The starting design is a nanobody modelled against a largely helical HPt (histidine-containing phosphotransfer) domain from an Oligoflexales protein.

Target sequence: MSVAVRKEQFEDHPILDAAKLQSIKDLADGDDEFFSELTDLFFERAPLLLGEMQSSLSEADAGKFERSSHALKGTSGNLGAMKMMKICEELETMGRNNSLDGAQDLLDELQQIYPLTEKELKDHWL

Starting nanobody: QVQLQESGGGLVQAGGSLRLSCAASGNIDDIDSMGWYRQAPGKEREFVAAIYDDGFTHYADSVKGRFTISRDNAKNTVYLQMNSLKPEDTAVYYCASNFVDYWGQGTQVTVSS

The two are predicted to dock like this:
């Protein structure tokens, strides 16, 4: 799969799933602390998991790469960070199949998307 | 789909303990986190505790030090050990997966003074 095809594959996924985020905020109606606790969990975990994905890729440890990709996929999905979740899903599949060709390019893209996700959460939801 | 079943609720005296269970079935590979929420009469639902696949846990300030969340992966079951219970802990306790995606039906906890 070429780099151009992978980039086009993810262009149509939004950074955030607004419907998911709104449903979370609806449960927290009148309790601002609830929503901020969930976003704080994401801001704490995501950078650590990105670091684990990078180190496992550098070590060619496909099992560790799969597990860390799976964890970030789940953490992203919990908040509706859709673009990150979809990239992590592909990276998880690469790790599961022990086929890491092209994984560095996708991880580089993921690392560029994280600060955009953080900014969108902070600017429009917090 | 994921189905969640709570159990272990009941009536207990203040200072007492209860252990809630949440058994998950169905597409359990889709579950990345499990959590407990509660709703007292006339109040909004609030977060209590969560546990992730890698064992990371998080607790609301009001229950820290008194409640412990844990899991048994072989049984696909998450537990909430509730110690030093207070009347203000009285609520329906709900299990949910992936924050708010799937919910159980709830179990009543009543703490009498």
């Amino acid at each position: 799969m070429s780099v151009a095809v992978r980039k086009e594959q993810f262009e149509d996924h939004p950074i955030l799933d607004a419907a998911k985020l709104q449903s979370i905020k609806d449960l927290a109606d009148g309790d601002d602390e609830f929503f901020s606790e969930l976003t704080d969990l994401f801001f704490e975990r995501a950078p650590l998991l990105l670091g684990e994905m990078q180190s496992s890729l550098s070590e060619a440890d496909a099992g560790k790469f799969e597990r860390s990709s799976h964890a970030l996929k789940g953490t992203s999905g919990n908040l509706g960070a859709m673009k990150m979740m979809k990239i992590c899903e592909e990276l998880e599949t690469m790790g599961r199949n022990n086929s890491l060709d092209g994984a560095q390019d996708l991880l580089d893209e993921l690392q560029q998307i994280y600060p955009l996700t953080e900014k969108e959460l902070k600017d429009h939801w917090l | 789909q994921v189905q969640l079943q709570e159990s272990g609720g009941g009536l207990v005296q203040a200072g007492g303990s209860l252990r809630l269970s949440c058994a998950a079935s169905g597409n359990i590979d889709d579950i990345d986190s499990m959590g407990w929420y509660r709703q007292a009469p006339g109040k909004e639902r609030e977060f209590v505790a969560a546990i992730y696949d890698d064992g990371f846990t998080h607790y609301a300030d009001s229950v820290k030090g008194r409640f412990t969340i844990s899991r048994d992966n072989a049984k696909n079951t998450v537990y909430l050990q509730m110690n030093s219970l207070k009347p203000e802990d009285t609520a329906v306790y709900y299990c949910a997966s992936n924050f708010v995606d799937y919910w159980g039906q709830g179990t009543q906890v009543t703490v009498s003074s």

Numbering runs sequentially along each chain, with no antibody scheme. All structures and effects on binding described here are computed predictions, not laboratory measurements.

The nanobody's CDR3 loop meets the target's Lys20, Ile24, Leu27, Leu38, Leu41, Asn78 and Leu79. CDR2 lies along the helix bearing Leu41, Glu44 and Arg45, while CDR1 hydrogen-bonds to the target's His70 and Asn78. Aromatic framework residues cover the target's Leu27, Phe34 and Glu37. Every change below is made in the nanobody.

## Candidate 1

Q: In CDR2, Tyr52 rests against the target's Arg45, and Phe56 against its Glu44 and Arg45. What do Y52T and F56K do together?

A: Predicted binding is weaker than for the starting design, with no reliable pose. Two aromatic faces disappear and a positive charge arrives near the arginine; either could be responsible.

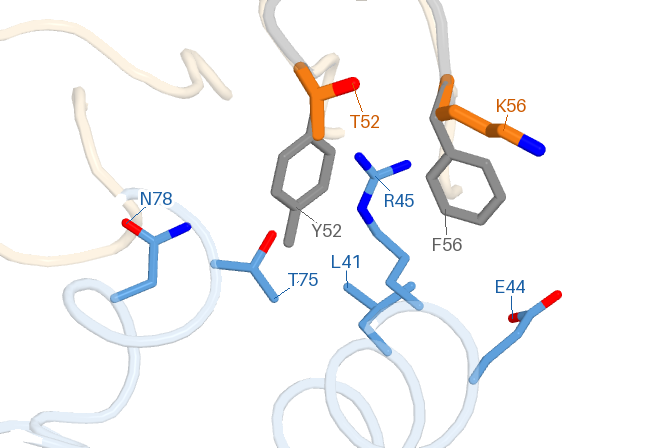
Y52T and F56K laid onto the earlier pose near the target's Glu44 and Arg45, with old side chains gray, new ones orange and target residues blue. In every panel, a dashed line is a polar contact in that particular model; the discussion ignores those that don't recur across predictions.

## Candidate 2

Q: Asp54 in CDR2 forms a salt bridge with the target's Arg45. How does D54Y fare?

A: It comes out about level in the prediction, so the starting design remains the running best. Tyr54 lies against Arg45 and hydrogen-bonds to the target's Thr75. The pose shifts, trading contacts elsewhere, and the gains apparently offset the losses.

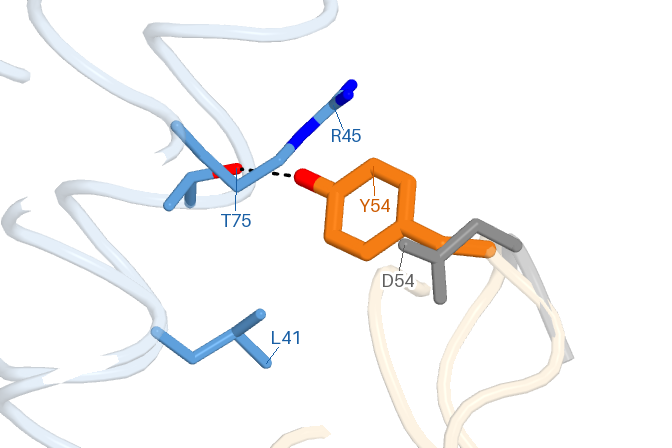
D54Y near the target's Arg45 and Thr75, with the old binder laid onto the new pose.

## Candidate 3

Q: In CDR3, Asn98 grazes the target's Lys20 and Asn78, and Asp101 forms a salt bridge with Lys20. What follows from N98G with D101A?

A: The pair comes out behind in the prediction, and its placement is uncertain. Glycine may loosen the loop and alanine removes the charge pairing, but the two effects cannot be separated.

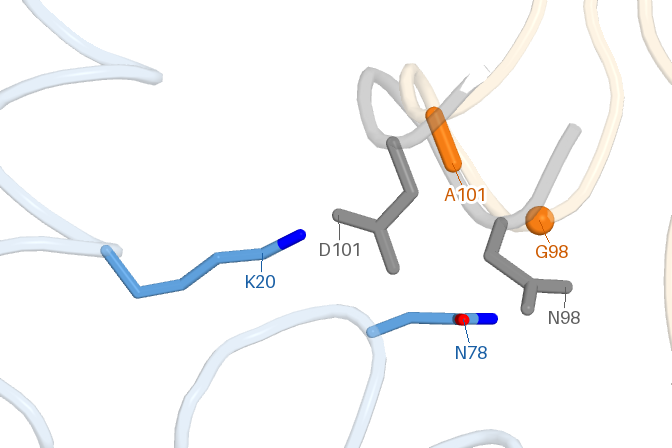
N98G and D101A beside the target's Lys20 and Asn78.

## Candidate 4

Q: Ser33 in CDR1 hydrogen-bonds to the target's Asn78. What happens with S33K?

A: Predicted binding weakens, and no dependable pose emerges. A long, charged lysine probably lacks room where the small serine sits.

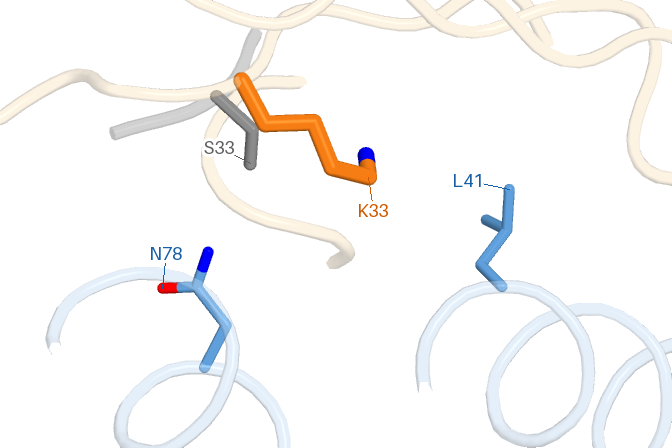
S33K near the target's Leu41 and Asn78.

## Candidate 5

Q: Phe99 in CDR3 sits among the target's Leu38, Leu41, Asn78 and Leu79. What does F99L do?

A: Predicted binding is much stronger, and this becomes the running best. Leu99 touches Leu38 and Asn78, and the nanobody's hydrogen bond to Asn78 passes from Ser33 to Asp32. Leucine stays hydrophobic while taking less space, which may let the neighbouring loops seat better.

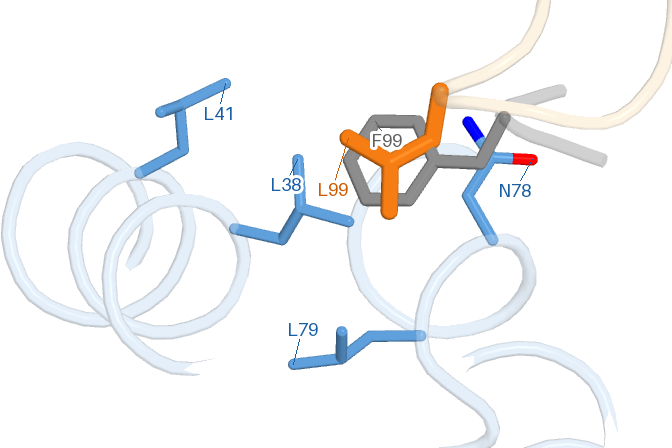
F99L among the target's Leu38, Leu41, Asn78 and Leu79.

## Candidate 6

Q: Ser33 now only brushes the target's Asn78, and its CDR1 neighbour Met34 has no lasting target contact. What about S33G with M34V?

A: The pair comes out ahead in the prediction and is carried forward. Neither new residue holds a contact, but the nanobody's Tyr52 and Phe56 now reach the target's Leu41, while its Phe47 loses that contact. The benefit seems indirect, perhaps through loop shape, and cannot be assigned to one change.

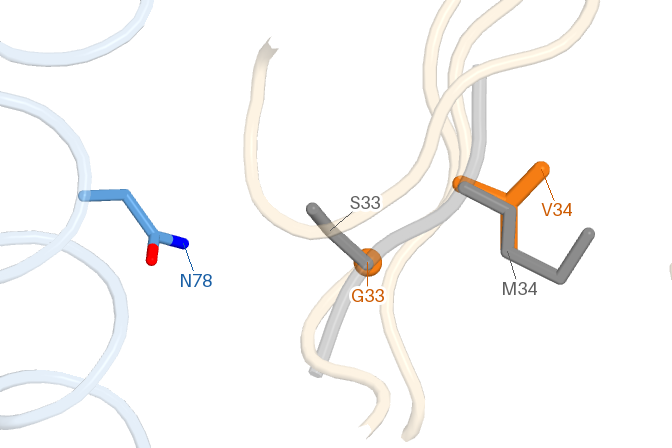
S33G and M34V near the target's Asn78.

## Candidate 7

Q: In CDR2, Ala50 just reaches the target's Leu41, while Phe56 spans its Leu41, Glu44, Arg45 and Leu48. How do A50T and F56I compare?

A: They fall far behind the running best in the prediction, without a settled pose. Threonine may crowd Leu41, or isoleucine may cover the helix less well than a flat ring.

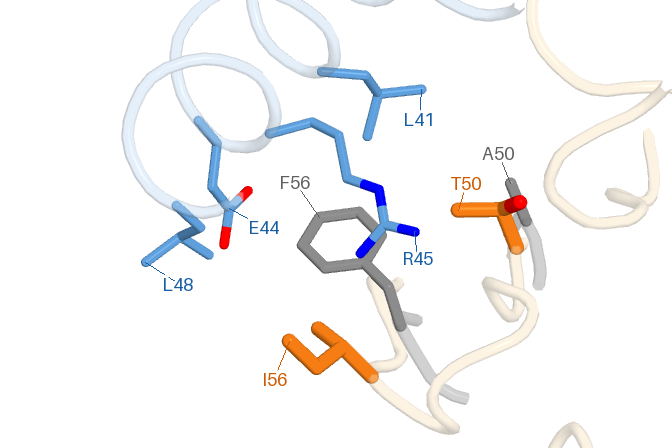
A50T and F56I by the target's Leu41, Glu44, Arg45 and Leu48.

## Candidate 8

Q: Val100 in CDR3 nestles against the target's Ile24, Leu27 and Phe34. What is the effect of V100A?

A: Predicted binding is much weaker, and the nanobody cannot be placed reliably. Alanine is probably too short to fill this hydrophobic patch.

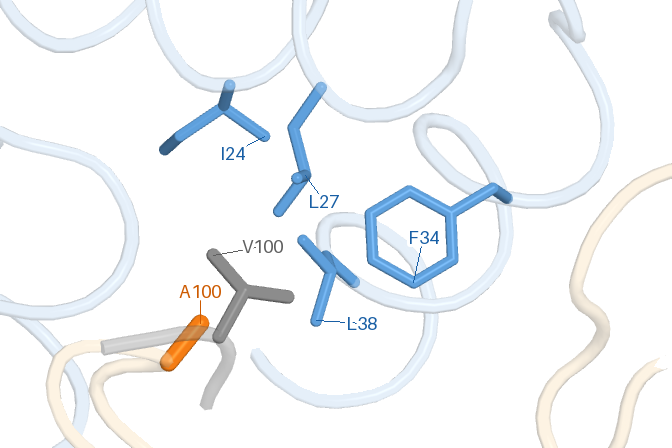
V100A facing the target's Ile24, Leu27, Phe34 and Leu38.

## Candidate 9

Q: Leu99 in the running best contacts the target's Leu38, Asn78 and Leu79. Where does L99R lead?

A: It comes out far behind in the prediction, with no trustworthy pose. Arginine likely forces a bulky charged group among leucines that cannot compensate for its lost water.

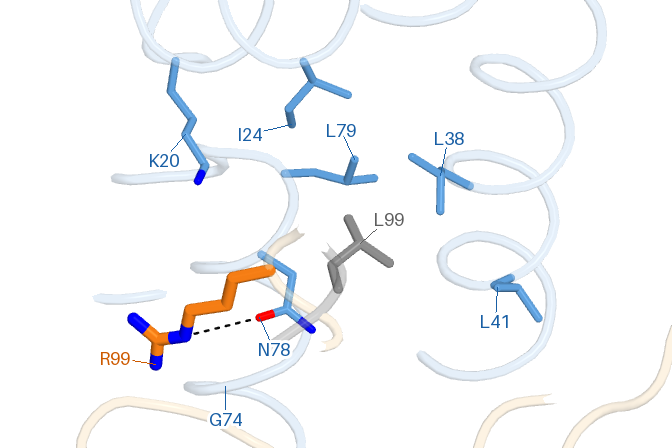
L99R near the target's Leu38, Leu41, Asn78 and Leu79.

## Candidate 10

Q: Asp54 pairs with the target's Arg45 but also lies near its like-charged Glu52, and Phe56 covers the helix from Leu41 to Leu48. What do D54E and F56V bring?

A: Predicted binding is weaker. The pose shifts, and Glu54 keeps the salt bridge, while Val56 touches only Leu41. Reduced coverage of the helix is a plausible cause, though the longer acid could contribute.

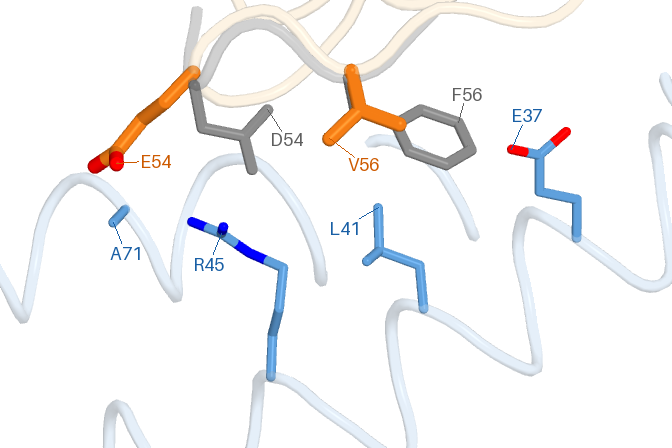
D54E and F56V near the target's Leu41 and Arg45, with the old binder laid onto the new pose.

## Candidate 11

Q: Tyr52 leans on the target's Leu41 and Arg45. How does Y52E do?

A: The prediction puts it far behind, and the pose is unresolved. Glutamate could in principle pair with arginine, but this spot seems to need a ring that covers both the leucine and the arginine's stem.

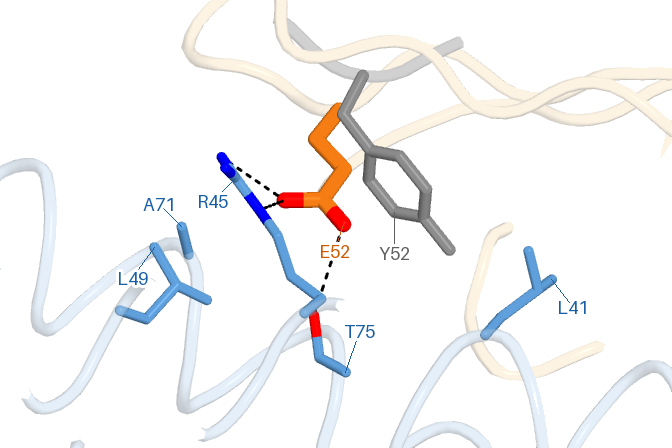
Y52E near the target's Leu41, Arg45 and Thr75.

## Candidate 12

Q: Leu99 meets the target's Leu38, Asn78 and Leu79, and Val100 its Ile24, Leu27 and Phe34. What comes of L99Y with V100Y?

A: Predicted binding drops sharply, leaving no credible pose. Two large rings with polar tips probably overfill the space, although either alone might do so.

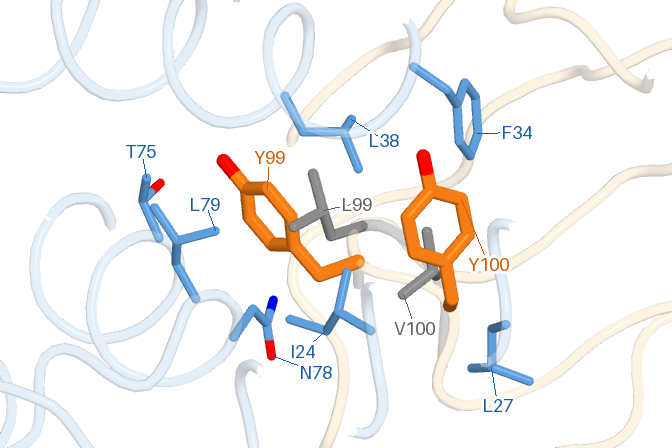
L99Y and V100Y among the target's Ile24, Leu27, Phe34, Leu38 and Leu79.

## Candidate 13

Q: His58 in CDR2 touches the target's Leu41 and hydrogen-bonds to its Glu44. What does H58D do?

A: It lands far behind in the prediction, with its position in doubt. Aspartate offers Leu41 little surface and is probably repelled by the target's Glu37, Asp40 and Glu44.

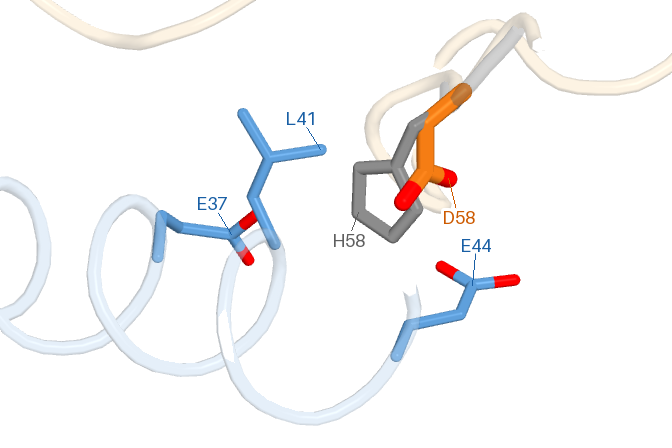
H58D laid onto the earlier pose near the target's Glu37, Leu41 and Glu44.

## Candidate 14

Q: Gly33 has no lasting target contact, and Tyr52 lies against the target's Leu41 and Arg45. How do G33A and Y52F fare?

A: Predicted binding is weaker. Ala33 skims the target's Asn78, and Phe52 keeps both contacts. Elsewhere, the nanobody's Tyr37 and Leu99 lose the target's Leu38, Phe56 loses Leu48, and framework Glu44 nears the target's like-charged Asp31. The added methyl or the missing hydroxyl may disturb the seating.

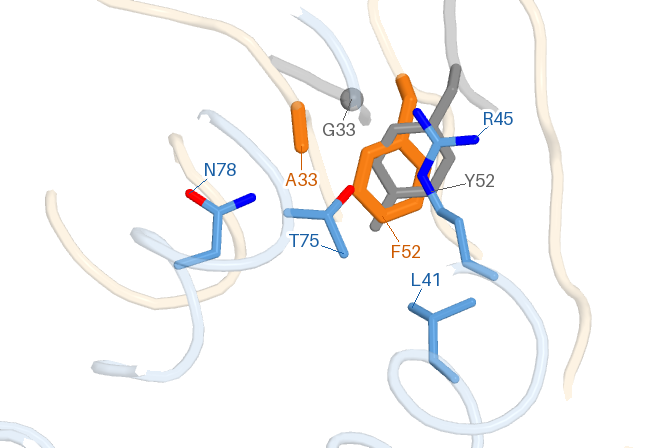
G33A and Y52F near the target's Leu41, Arg45 and Asn78.

## Candidate 15

Q: Asp32 in CDR1 touches the target's Gly74 and hydrogen-bonds to its Asn78, while Phe56 spans its Leu41, Glu44, Arg45 and Leu48. What follows from D32S with F56M?

A: The pair comes out far behind in the prediction. Ser32 keeps the hydrogen bond but leaves Gly74, and Met56 retains only Arg45 and Leu48. Tyr52 also loses Leu41, and framework Glu44 approaches the target's Asp31. New framework contacts with the target's Leu27 and Leu41 apparently do not compensate.

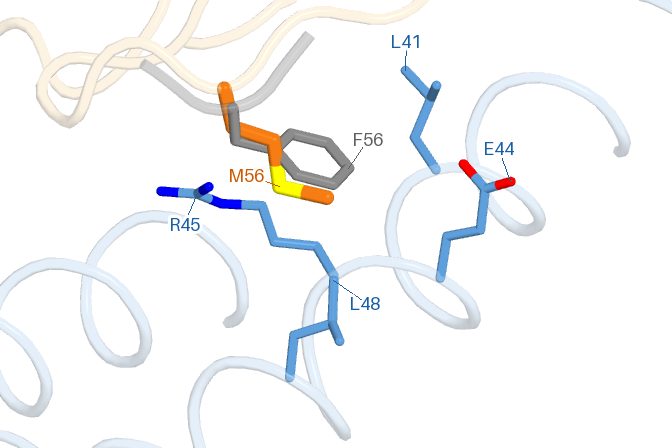
F56M beside the target's Leu41, Glu44, Arg45 and Leu48.

## Candidate 16

Q: Val100 occupies the target's patch of Ile24, Leu27 and Phe34, and Asp101 pairs with its Lys20. What happens with V100P and D101E?

A: Predicted binding is much weaker, and no firm pose is found. Glutamate preserves the charge, so proline's constraint on the backbone is the likelier cause, though it is not tested alone.

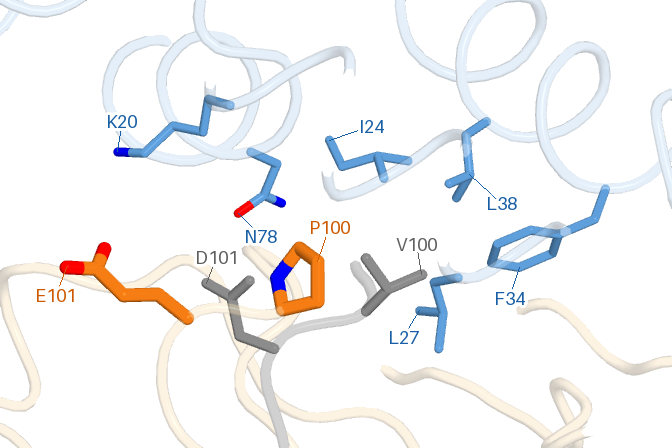
V100P and D101E near the target's Lys20, Ile24, Leu27 and Phe34.

## Candidate 17

Q: Asp54 forms its salt bridge with the target's Arg45, and Asn98 lightly touches the target's Asn78. What do D54P and N98G yield?

A: They trail far behind in the prediction. The nanobody adopts a different pose, with Pro54 against Arg45 and Gly98 making no lasting contact. Since D54Y gives up the salt bridge at no evident cost, altered backbone shape in either loop may matter more than lost charge.

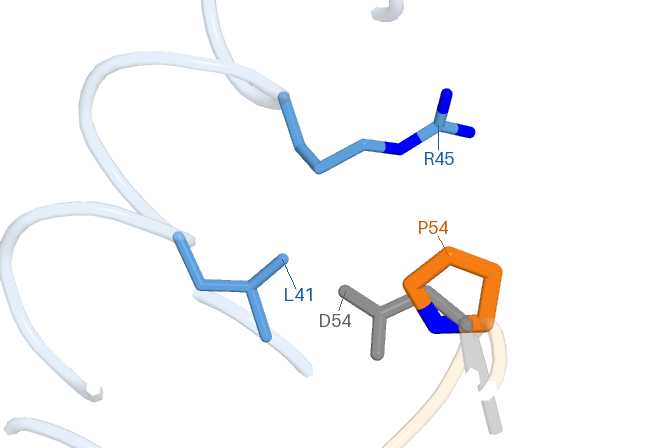
D54P near the target's Leu41 and Arg45, with the old binder laid onto the new pose.

## Candidate 18

Q: Asn98 makes only glancing contact with the target's Asn78. What does N98Q do by itself?

A: Predicted binding is much weaker, with no reliable placement. The slight contact does not explain this; asparagine may help shape CDR3.

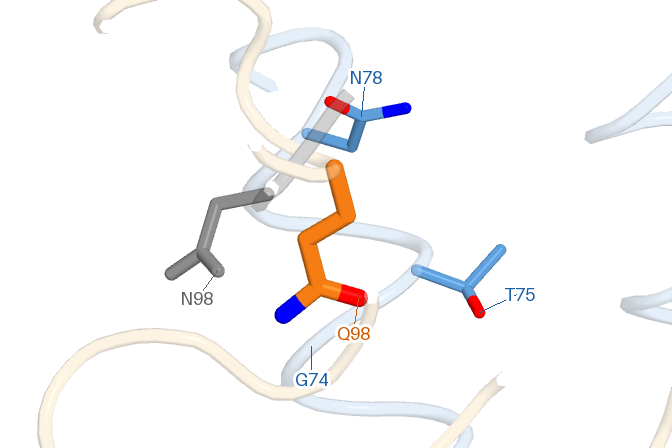
N98Q near the target's Gly74, Thr75 and Asn78.

## Candidate 19

Q: His58 touches the target's Leu41 and hydrogen-bonds to its Glu44, and Asp101 pairs with its Lys20. How do H58F and D101S fare?

A: Predicted binding is stronger, making this the running best. Phe58 lies across the target's Asp40, Leu41 and Glu44, and framework Phe47 regains Leu41, while Ser101 only grazes Lys20. Broader coverage of the helix may outweigh the lost polar bonds, but neither change is isolated.

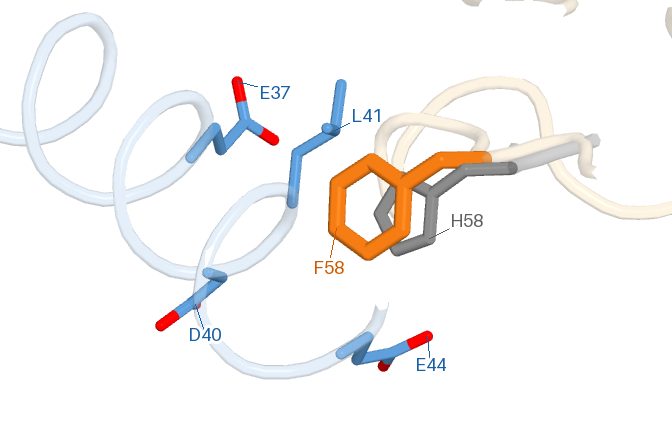
H58F against the target's Glu37, Asp40, Leu41 and Glu44.

## What the predictions favor

The best design overall is candidate 19, carrying S33G, M34V, H58F, F99L and D101S. Its predicted binding is much stronger than the starting design's, and its interface is modelled with confidence.

Final sequence: QVQLQESGGGLVQAGGSLRLSCAASGNIDDIDGVGWYRQAPGKEREFVAAIYDDGFTFYADSVKGRFTISRDNAKNTVYLQMNSLKPEDTAVYYCASNLVSYWGQGTQVTVSS

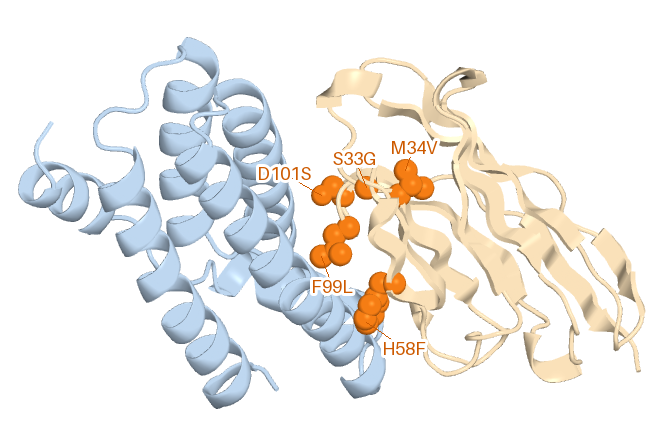
The final complex, with the target pale blue, the binder pale orange and side chains that differ from the start as orange spheres.

The predictions favor aromatic cover along the target helix from Phe34 to Leu48, supplied by the nanobody's Tyr37, Phe47, Tyr52, Phe56 and Phe58. The target's Leu41 is central, meeting the last four of these. Every candidate replacing Phe56 does worse, though always alongside another change.

In CDR3, they favor medium-sized aliphatic side chains: Leu99 against the target's Leu38, Asn78 and Leu79, and Val100 against its Leu27. Asn98 is best retained despite its slight contact. In CDR1, Asp32 hydrogen-bonds to the target's Asn78 and Thr75 backbone, beside the jointly favored Gly33 and Val34.

Salt bridges look more negotiable. Asp54 still pairs with the target's Arg45, but tyrosine does about as well there, and the final design does without the bridge to Lys20.

The predictions argue against acids at nanobody positions 52 and 58, long positive side chains at 33 and 99, and shrinking Val100 to alanine. On evidence from paired changes only, they also discourage tyrosines at 99 and 100 and prolines at 54 and 100.